The target is a CopZ zinc binding domain-containing protein from Cyanophyceae.

Target sequence: MSDCCTDPLTTAVQSHQHCPRNGAKGKPVPLITLKSLLVPGALAQLNAQQSYRFCASSDCPVVYFGADGQTFEIDRLKVPVFAKDPGPEVPVCYCFDWRRHQLQDPANRHAPDDIAAHIQAKCCGCEVNNPQGRCCLADVQSAIAVSSELSSK

Starting minibinder sequence: GFFDFDFKEFLSEFRKKVEPKFSDDEADDFLDFIEDFGFGFLLEYLRKNLDDEDDFQDFLRHFFRRNSDNRELTDAFLDFFFRHIRHQ

Backbone model:
């Protein structure tokens, strides 16, 4: 009974998938993303034989962690990390350089349409530009939605 | 409106369908990927701007091939999605 979803597999999966600093589940990230965005000193320490996850916790300095518990923190990346940086100048869409303050401007409410058009044209390089290794569209939408809430005071 | 079904409800039904076949962690990672991409908005945009179902399917295959690390769940998702819109 106690072995149905048991300690060896469950523990290994949780250890492998959780940020060593804060315990939150990380998101899978392609190795090419780390290869593209780590500064040279950090890149020399990259282990291509393991998988990495992105730590999305905003108050945690860890950006990437490996299955063996290795970490890379914010200062080991070539670019600022949207999930970690609340500032107005941080990119939200790295491929097309949409920054947080721009998305807060109502004149730029068409940004999701512009991004979608580039995605439709297959002109997207998120796996090498975005620290999360993913398309930015949801983050752009989120940033616009938050701005609308703050503006309605 | 445009796309006539609720995308959030669609994802919830997909989650339920794949739960017995895939681990909770695999399904969670995949649905996070779908939500992180803003896929619902992208579908809405594509419906407004593509008039050919083959082009739409080819784009979705290209998109997922470049952006998803879980091939089995990707195949299951696309199969479920195209079956769903065909029955609409």
């Amino acid at each position: 009974m106690s072995d149905c979803c048991t300690d060896p597999l469950t523990t290994a999966v949780q250890s492998h998938q959780h940020c060593p600093r804060n315990g939150a589940k990380g998101k899978p990230v392609p190795l090419i993303t780390l290869k593209s965005l780590l500064v040279p000193g950090a890149l020399a320490q990259l282990n291509a034989q393991q998988s990495y996850r992105f730590c999305a916790s905003s108050d945690c300095p860890v950006v990437y962690f490996g299955a063996d518990g290795q970490t890379f923190e914010i200062d080991r990346l070539k670019v600022p990390v949207f999930a970690k940086d609340p500032g107005p100048e941080v990119p939200v869409c790295y491929c097309f350089d949409w920054r947080r303050h721009q998305l807060q401007d109502p004149a730029n409410r068409h940004a999701p349409d512009d991004i979608a058009a580039h995605i439709q044209a297959k002109c997207c390089g998120c796996e090498v530009n975005n620290p999360q290794g993913r398309c930015c569209l949801a983050d752009v939408q989120s940033a616009i939605a938050v701005s609308s809430e703050l503006s309605s005071k | 409106g445009f796309f006539d079904f609720d995308f959030k409800e669609f994802l919830s039904e997909f989650r339920k369908k794949v739960e017995p076949k895939f681990s909770d962690d695999e399904a969670d990672d995949f649905l996070d990927f779908i939500e992180d991409f803003g896929f619902g908005f992208l579908l809405e945009y594509l419906r407004k701007n593509l008039d050919d179902e083959d082009d739409f399917q080819d784009f979705l295959r290209h998109f997922f091939r470049r952006n998803s690390d879980n091939r089995e769940l990707t195949d299951a998702f696309l199969d479920f999605f195209f079956r769903h819109i065909r029955h609409q």

All structures and effects on binding described here are computed predictions, not measurements.

## Step 1: Position 59

Mutating the binder's phenylalanine 59 to methionine is, as I read the prediction, a gain for binding. On helix 4, Phe59 rests against the target's Ile119 and Gln120, whereas Met59 lies against Gln120 and Lys122. A flexible, nonpolar side chain may follow the carbon stems of these long residues better than a rigid ring does. This variant becomes the running best.

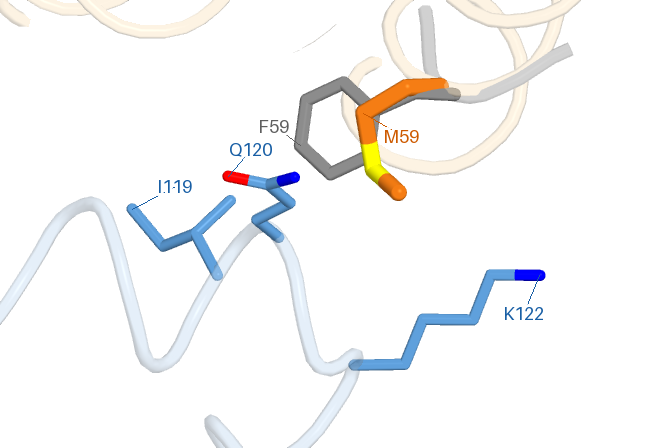
Phenylalanine 59 to methionine, with the old side chain in gray, the new one in orange, and target Ile119, Gln120 and Lys122 in blue. These views use one predicted model apiece and draw its polar contacts as dashes; some don't hold up in repeat predictions, and the text doesn't count them.

## Step 2: Positions 1 and 69

The predicted consequence of mutating glycine 1 to serine and aspartate 69 to glutamine is strengthened binding. Both lie in binder loops, and position 1 makes no lasting contact before or after. Asp69 only grazes the target's Pro28, Val29 and Pro30, while the longer Gln69 settles against them and hydrogen-bonds to the Pro28 backbone. Elsewhere, binder Asp36 loses its salt bridge to target Arg134.

An amide can donate a hydrogen bond where a carboxylate cannot, so Gln69 is the likelier contributor, though it is not tested alone. Both mutations carry forward.

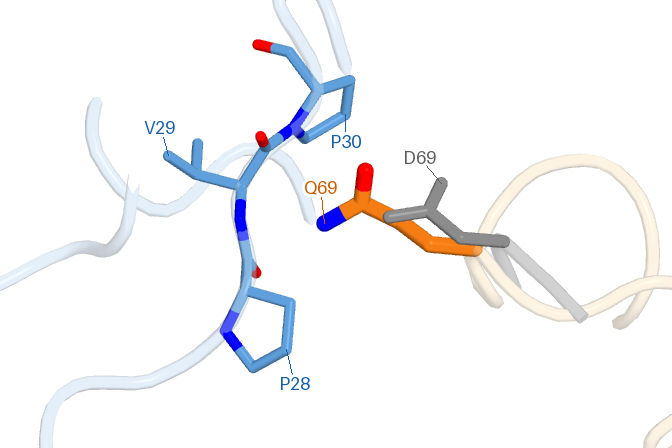
Aspartate 69 to glutamine, beside target Pro28, Val29 and Pro30.

## Step 3: Position 41

In the phenylalanine 41 to tyrosine variant, the modelled interaction with the target is preserved. Phe41, on binder helix 3, touches the target's Pro112, Asp113, Leu137 and Gln141. Tyrosine occupies the same patch and adds a hydrogen bond to Asp113. That bond may only repay the cost of taking the hydroxyl out of water. The running best keeps Phe41.

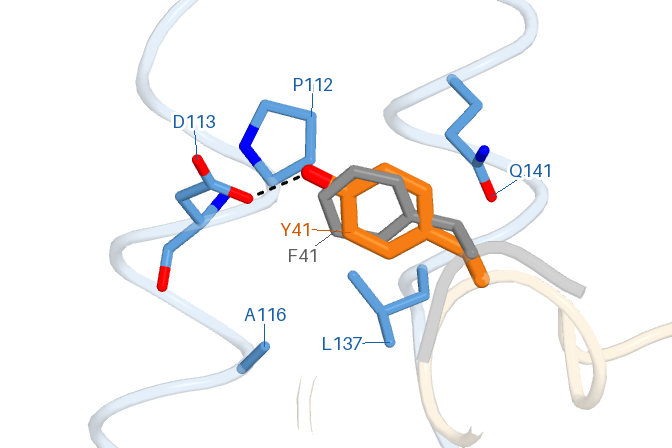
Phenylalanine 41 to tyrosine, among target Pro112, Asp113, Ala116, Leu137 and Gln141.

## Step 4: Positions 37 and 62

With phenylalanine 37 to isoleucine and histidine 62 to tyrosine, we'd expect binding to be stronger than the running best's. On binder helix 2, Phe37 leans on target Cys135, while Ile37 only brushes Arg134 and Ala138. On helix 4, Tyr62 lies along target Lys122, as histidine does. Binder Tyr45 also takes over from Phe41 against the target's Pro112, Asp113 and Leu137.

The larger ring at 62 may cover the lysine stem better, or the smaller residue at 37 may let the helices settle differently. The contacts do not decide between these readings. Both mutations are kept.

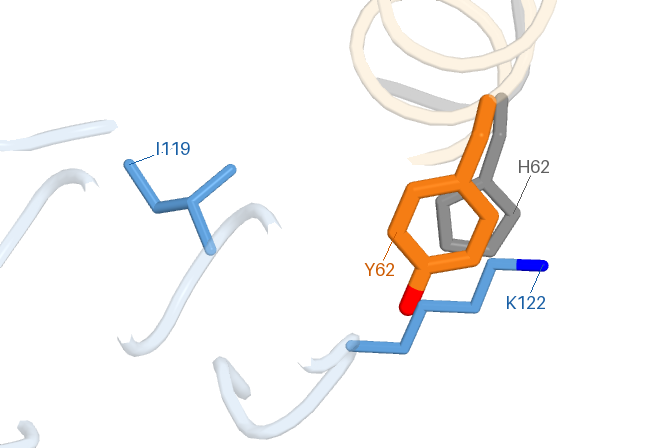
Histidine 62 to tyrosine, near target Ile119 and Lys122.

## Step 5: Positions 46 and 63

For this binder, mutating leucine 46 to methionine and phenylalanine 63 to tyrosine is predicted to hinder binding. Leu46, on helix 3, contacts target Ala116 and Ile119, and its backbone hydrogen-bonds to Gln120. Met46 retains only a glancing contact with Ile119. On helix 4, either ring at 63 meets target Ile119 and Cys135. Looser packing at 46 could be responsible, as could a hydroxyl in nonpolar surroundings at 63. Neither mutation is kept.

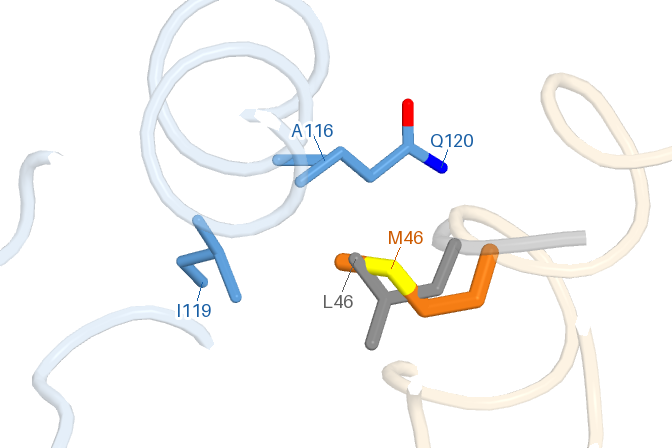
Leucine 46 to methionine, with target Ala116, Ile119 and Gln120.

## Step 6: Positions 41 and 66

Combining phenylalanine 41 to tyrosine with arginine 66 to lysine looks like a non-event for predicted binding. Binder Phe41 now touches only target Gln141; Tyr41 also reaches Pro112 and Leu137 and hydrogen-bonds to Asp113. However, binder Tyr45 gives up Pro112, Leu137 and its hydrogen bond to Gln141, so the rings may simply be trading territory.

On helix 4, Lys66 reproduces arginine's salt bridge to target Glu127 and hydrogen bond to the Cys124 backbone, as suits another long, positive side chain. The running best is unchanged.

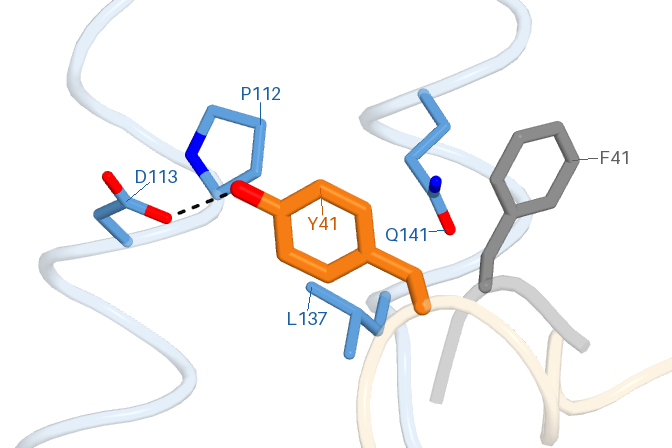
Phenylalanine 41 to tyrosine, facing target Pro112, Asp113, Leu137 and Gln141.

## Step 7: Positions 41 and 46

In the variant with phenylalanine 41 to tryptophan and leucine 46 to phenylalanine, the computed interaction holds about level. Both mutations add bulk to binder helix 3. Trp41 extends beyond target Gln141 to Pro112, Ala116 and Leu137, but Phe46 only skims Ala116, Ile119 and Gln120, where leucine sits closely. A gain at one site may offset a loss at the other. Neither carries forward.

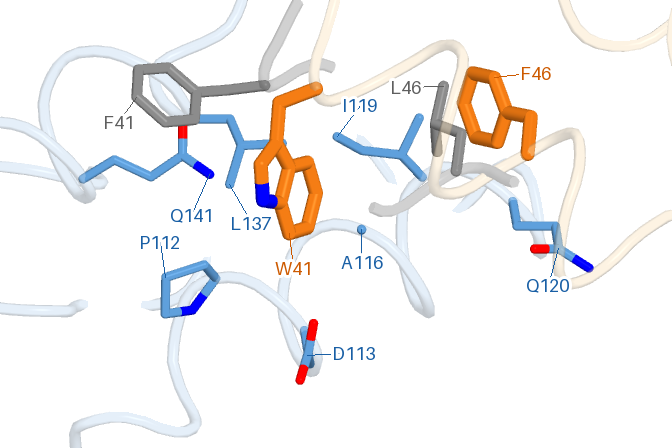
Phenylalanine 41 to tryptophan and leucine 46 to phenylalanine, with target Pro112, Asp113, Ala116, Ile119, Gln120, Leu137 and Gln141.

## Step 8: Position 67

The expected consequence of mutating asparagine 67 to phenylalanine is weakened binding. Asn67, on binder helix 4, hydrogen-bonds to the backbone of target Cys135. Phenylalanine presses against the target's Cys126, Arg134 and Cys135, but its ring cannot make that bond. Binder Tyr45 also shifts away from target Pro112, Leu137 and Gln141. The result suggests that this loop's backbone is better served by a small polar partner than by added nonpolar surface. Asn67 stays.

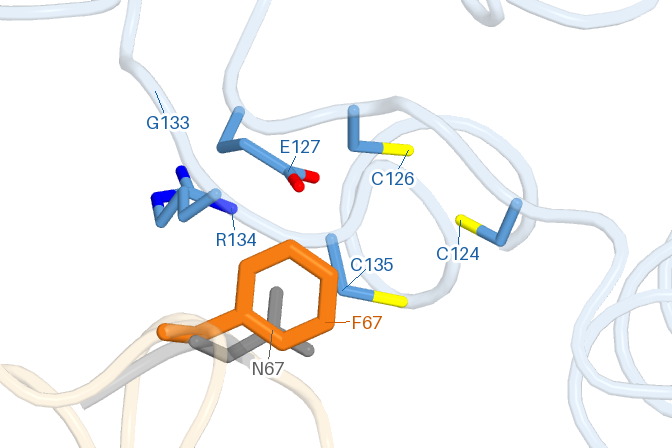
Asparagine 67 to phenylalanine, beside target Cys124, Cys126, Glu127, Gly133, Arg134 and Cys135.

## Step 9: Positions 59 and 66

Mutating methionine 59 to phenylalanine and arginine 66 to histidine hinders this design's predicted binding. Here both residues at 59 contact target Ile119 and Gln120. His66, shorter than arginine and mostly uncharged, loses the salt bridge to target Glu127 and the hydrogen bond to the Cys124 backbone. That is a plausible cost, but the pair also reverses the favorable mutation of step 1, so both may contribute. Both are dropped.

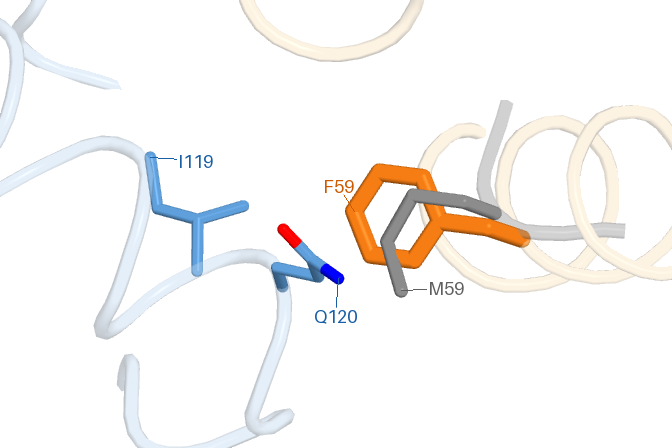
Methionine 59 to phenylalanine, against target Ile119 and Gln120.

## Step 10: Position 63

As I read the model, phenylalanine 63 to histidine makes little difference to binding. From binder helix 4, histidine reaches the same target residues, Ile119 and Cys135. A smaller, more polar ring is apparently tolerated here, without offering an advantage. The running best retains Phe63.

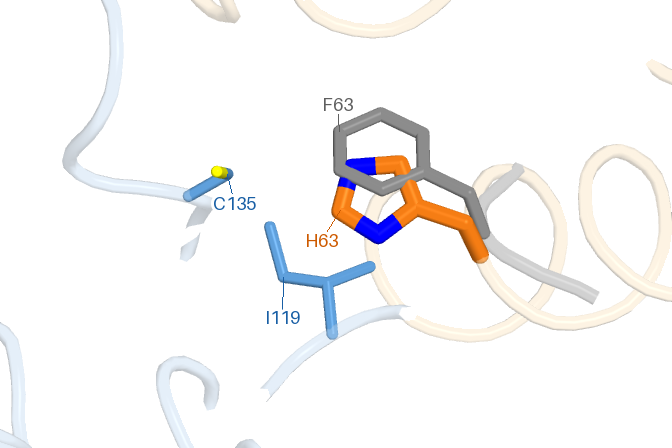
Phenylalanine 63 to histidine, next to target Ile119 and Cys135.

## Step 11: Position 44

The computed consequence of mutating glutamate 44 to lysine is preserved binding. Although position 44 shares helix 3 with several of the binder's interface residues, neither side chain has a persistent partner on the target. This probably explains why even reversing the charge matters so little. Glu44 stays.

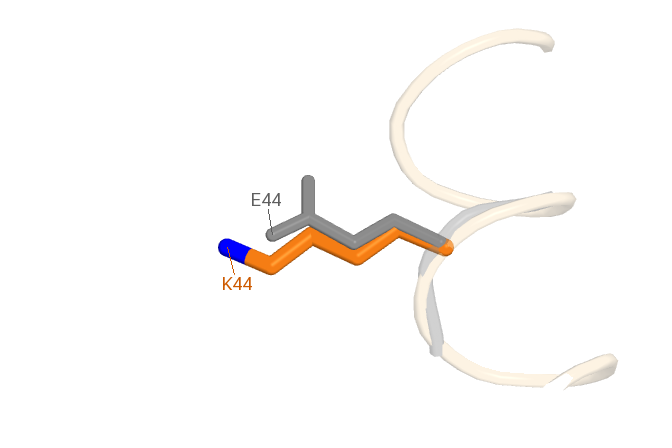
Glutamate 44 to lysine, with no target residue close enough to be drawn.

## Step 12: Position 41

In the phenylalanine 41 to isoleucine variant, the interaction is predicted to be maintained. Both binder side chains touch only target Gln141. With binder Tyr45 covering target Pro112 and Leu137 in the running best, an aromatic ring at 41 seems dispensable. The mutation is not adopted.

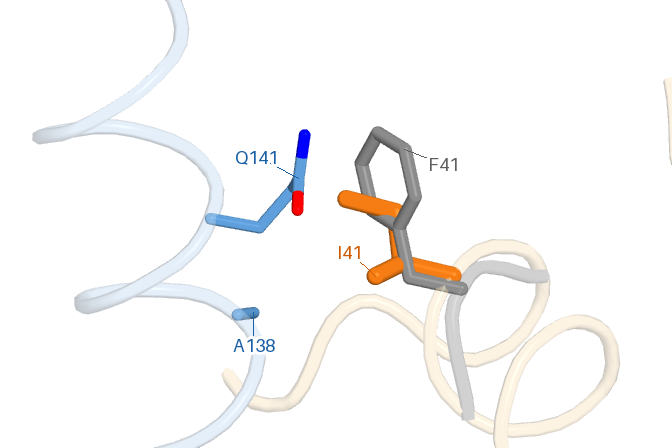
Phenylalanine 41 to isoleucine, near target Ala138 and Gln141.

## Step 13: Positions 29 and 45

With aspartate 29 to phenylalanine and tyrosine 45 to phenylalanine, we'd expect binding to be far weaker than the running best's. Asp29, on binder helix 2, forms salt bridges with target Lys25 and Arg53. Phe29 keeps only the contact with Pro28, and binder Asp32 loses its own bridge to Lys25.

On helix 3, Phe45 lacks tyrosine's hydrogen bond to target Gln141 and moves from Pro112 and Leu137 toward Ala116 and Ala117. Binder Leu46 also loses contact with target Ala116 and Ile119. Leaving a positive patch without its acidic partners is a likely cause, although neither mutation is tested alone. Both are discarded.

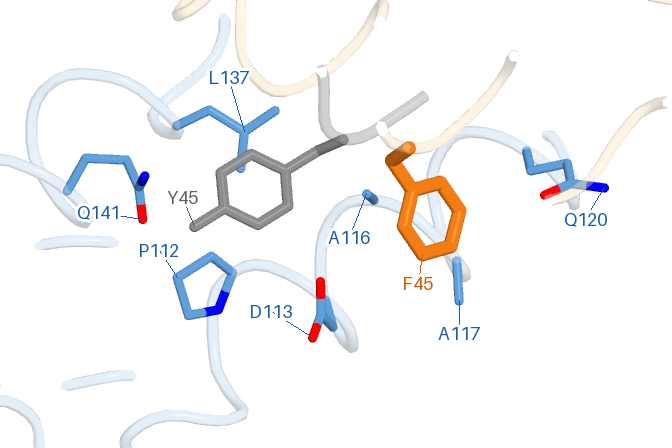
Tyrosine 45 to phenylalanine, among target Pro112, Asp113, Ala116, Ala117, Gln120, Leu137 and Gln141.

## Step 14: Positions 33 and 66

For this binder, phenylalanine 33 to methionine together with arginine 66 to lysine helps predicted binding. Phe33, on helix 2, scarcely reaches target Arg134, and Met33 has no consistent contact. Lys66 keeps the links to target Glu127 and the Cys124 backbone. Elsewhere, binder Asp25, Ile37 and Phe41 gain contacts with target Gln17, Cys135 and Pro112, respectively, while binder Tyr45 leaves Pro112, Leu137 and Gln141.

Lys66 is part of a neutral pair in step 6, which hints that Met33 helps indirectly by changing how the binder sits, but neither mutation is isolated. Both enter the running best.

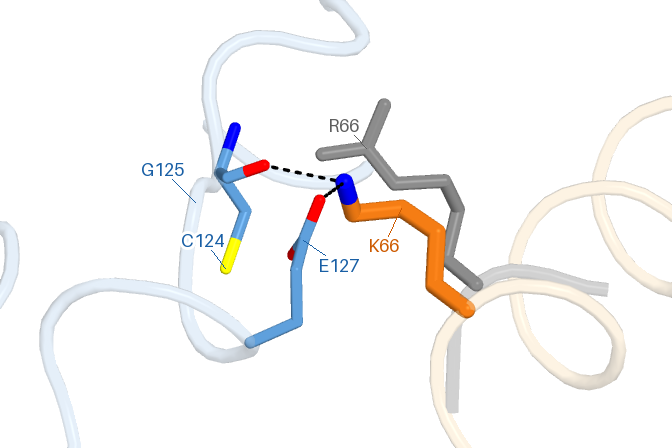
Arginine 66 to lysine, with target Cys124, Gly125 and Glu127.

## Step 15: Position 45

Tyrosine 45 to tryptophan is, by the prediction, neither a gain nor a loss for binding. Binder Tyr45 now rests on target Asp113, Ala116 and Ala117. Tryptophan keeps these and adds Gln120, but binder Leu46 loses its contact with that same glutamine. The bigger ring seems merely to redistribute the packing, and Tyr45 stays.

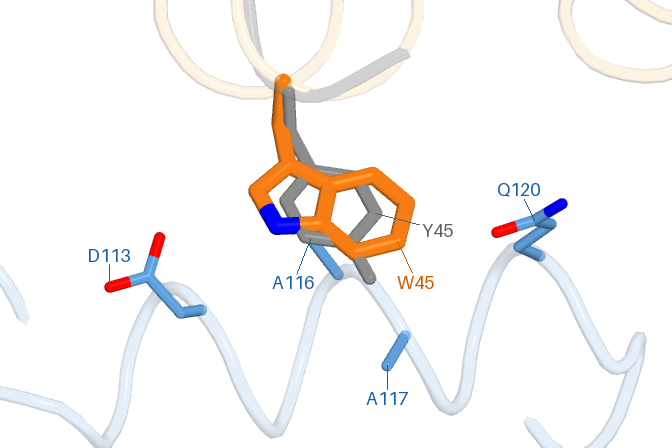
Tyrosine 45 to tryptophan, against target Asp113, Ala116, Ala117 and Gln120.

## What this target wants from a binder

The overall best design comes from step 14 and is predicted to bind far better than the start, with a confidently modelled interface. It carries Ser1, Met33, Ile37, Met59, Tyr62, Lys66 and Gln69.

Final sequence: SFFDFDFKEFLSEFRKKVEPKFSDDEADDFLDMIEDIGFGFLLEYLRKNLDDEDDFQDMLRYFFRKNSQNRELTDAFLDFFFRHIRHQ

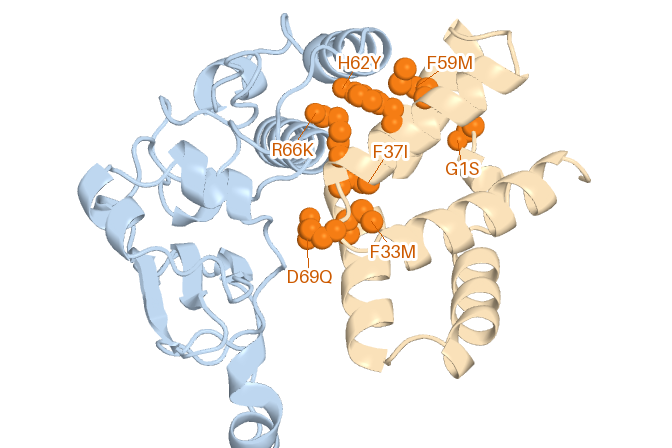
The whole final complex, with the target in pale blue, the binder in pale orange, and side chains that differ from the start as orange spheres.

The predictions favor complementary charges. On binder helix 2, Asp29 pairs with target Lys25 and Arg53, and Asp36 with target Lys27 and Arg134. On helix 4, a long positive residue at 66, lysine or arginine, reaches target Glu127 and the Cys124 backbone. Amides appear to suit the target's loops: binder Asn67 hydrogen-bonds to the Cys135 backbone, and binder Gln69 lies against Pro30, although its earlier hydrogen bond is absent from the final model.

Nonpolar and aromatic side chains supply the packing. Binder Phe41, Leu42, Tyr45 and Leu46 cover the target's helical face from Pro112 to Gln120. Binder Met59, Tyr62 and Phe63 gather around target Ile119 and Lys122, and binder Ile37 meets target Arg134 and Cys135. Methionine is favored over phenylalanine at 59, whereas 41 accepts several bulky side chains, 45 accepts tryptophan and 63 accepts histidine.

The predictions argue against phenylalanine at 67. On the less direct evidence of paired mutations, they also discourage removing the acid at 29 along with the hydroxyl at 45, placing histidine at 66, or combining methionine at 46 with tyrosine at 63. Larger rings on helix 3 bring no predicted benefit, so the favored design keeps its charged and hydrogen-bonding partners in place and fills the space between them without extra bulk.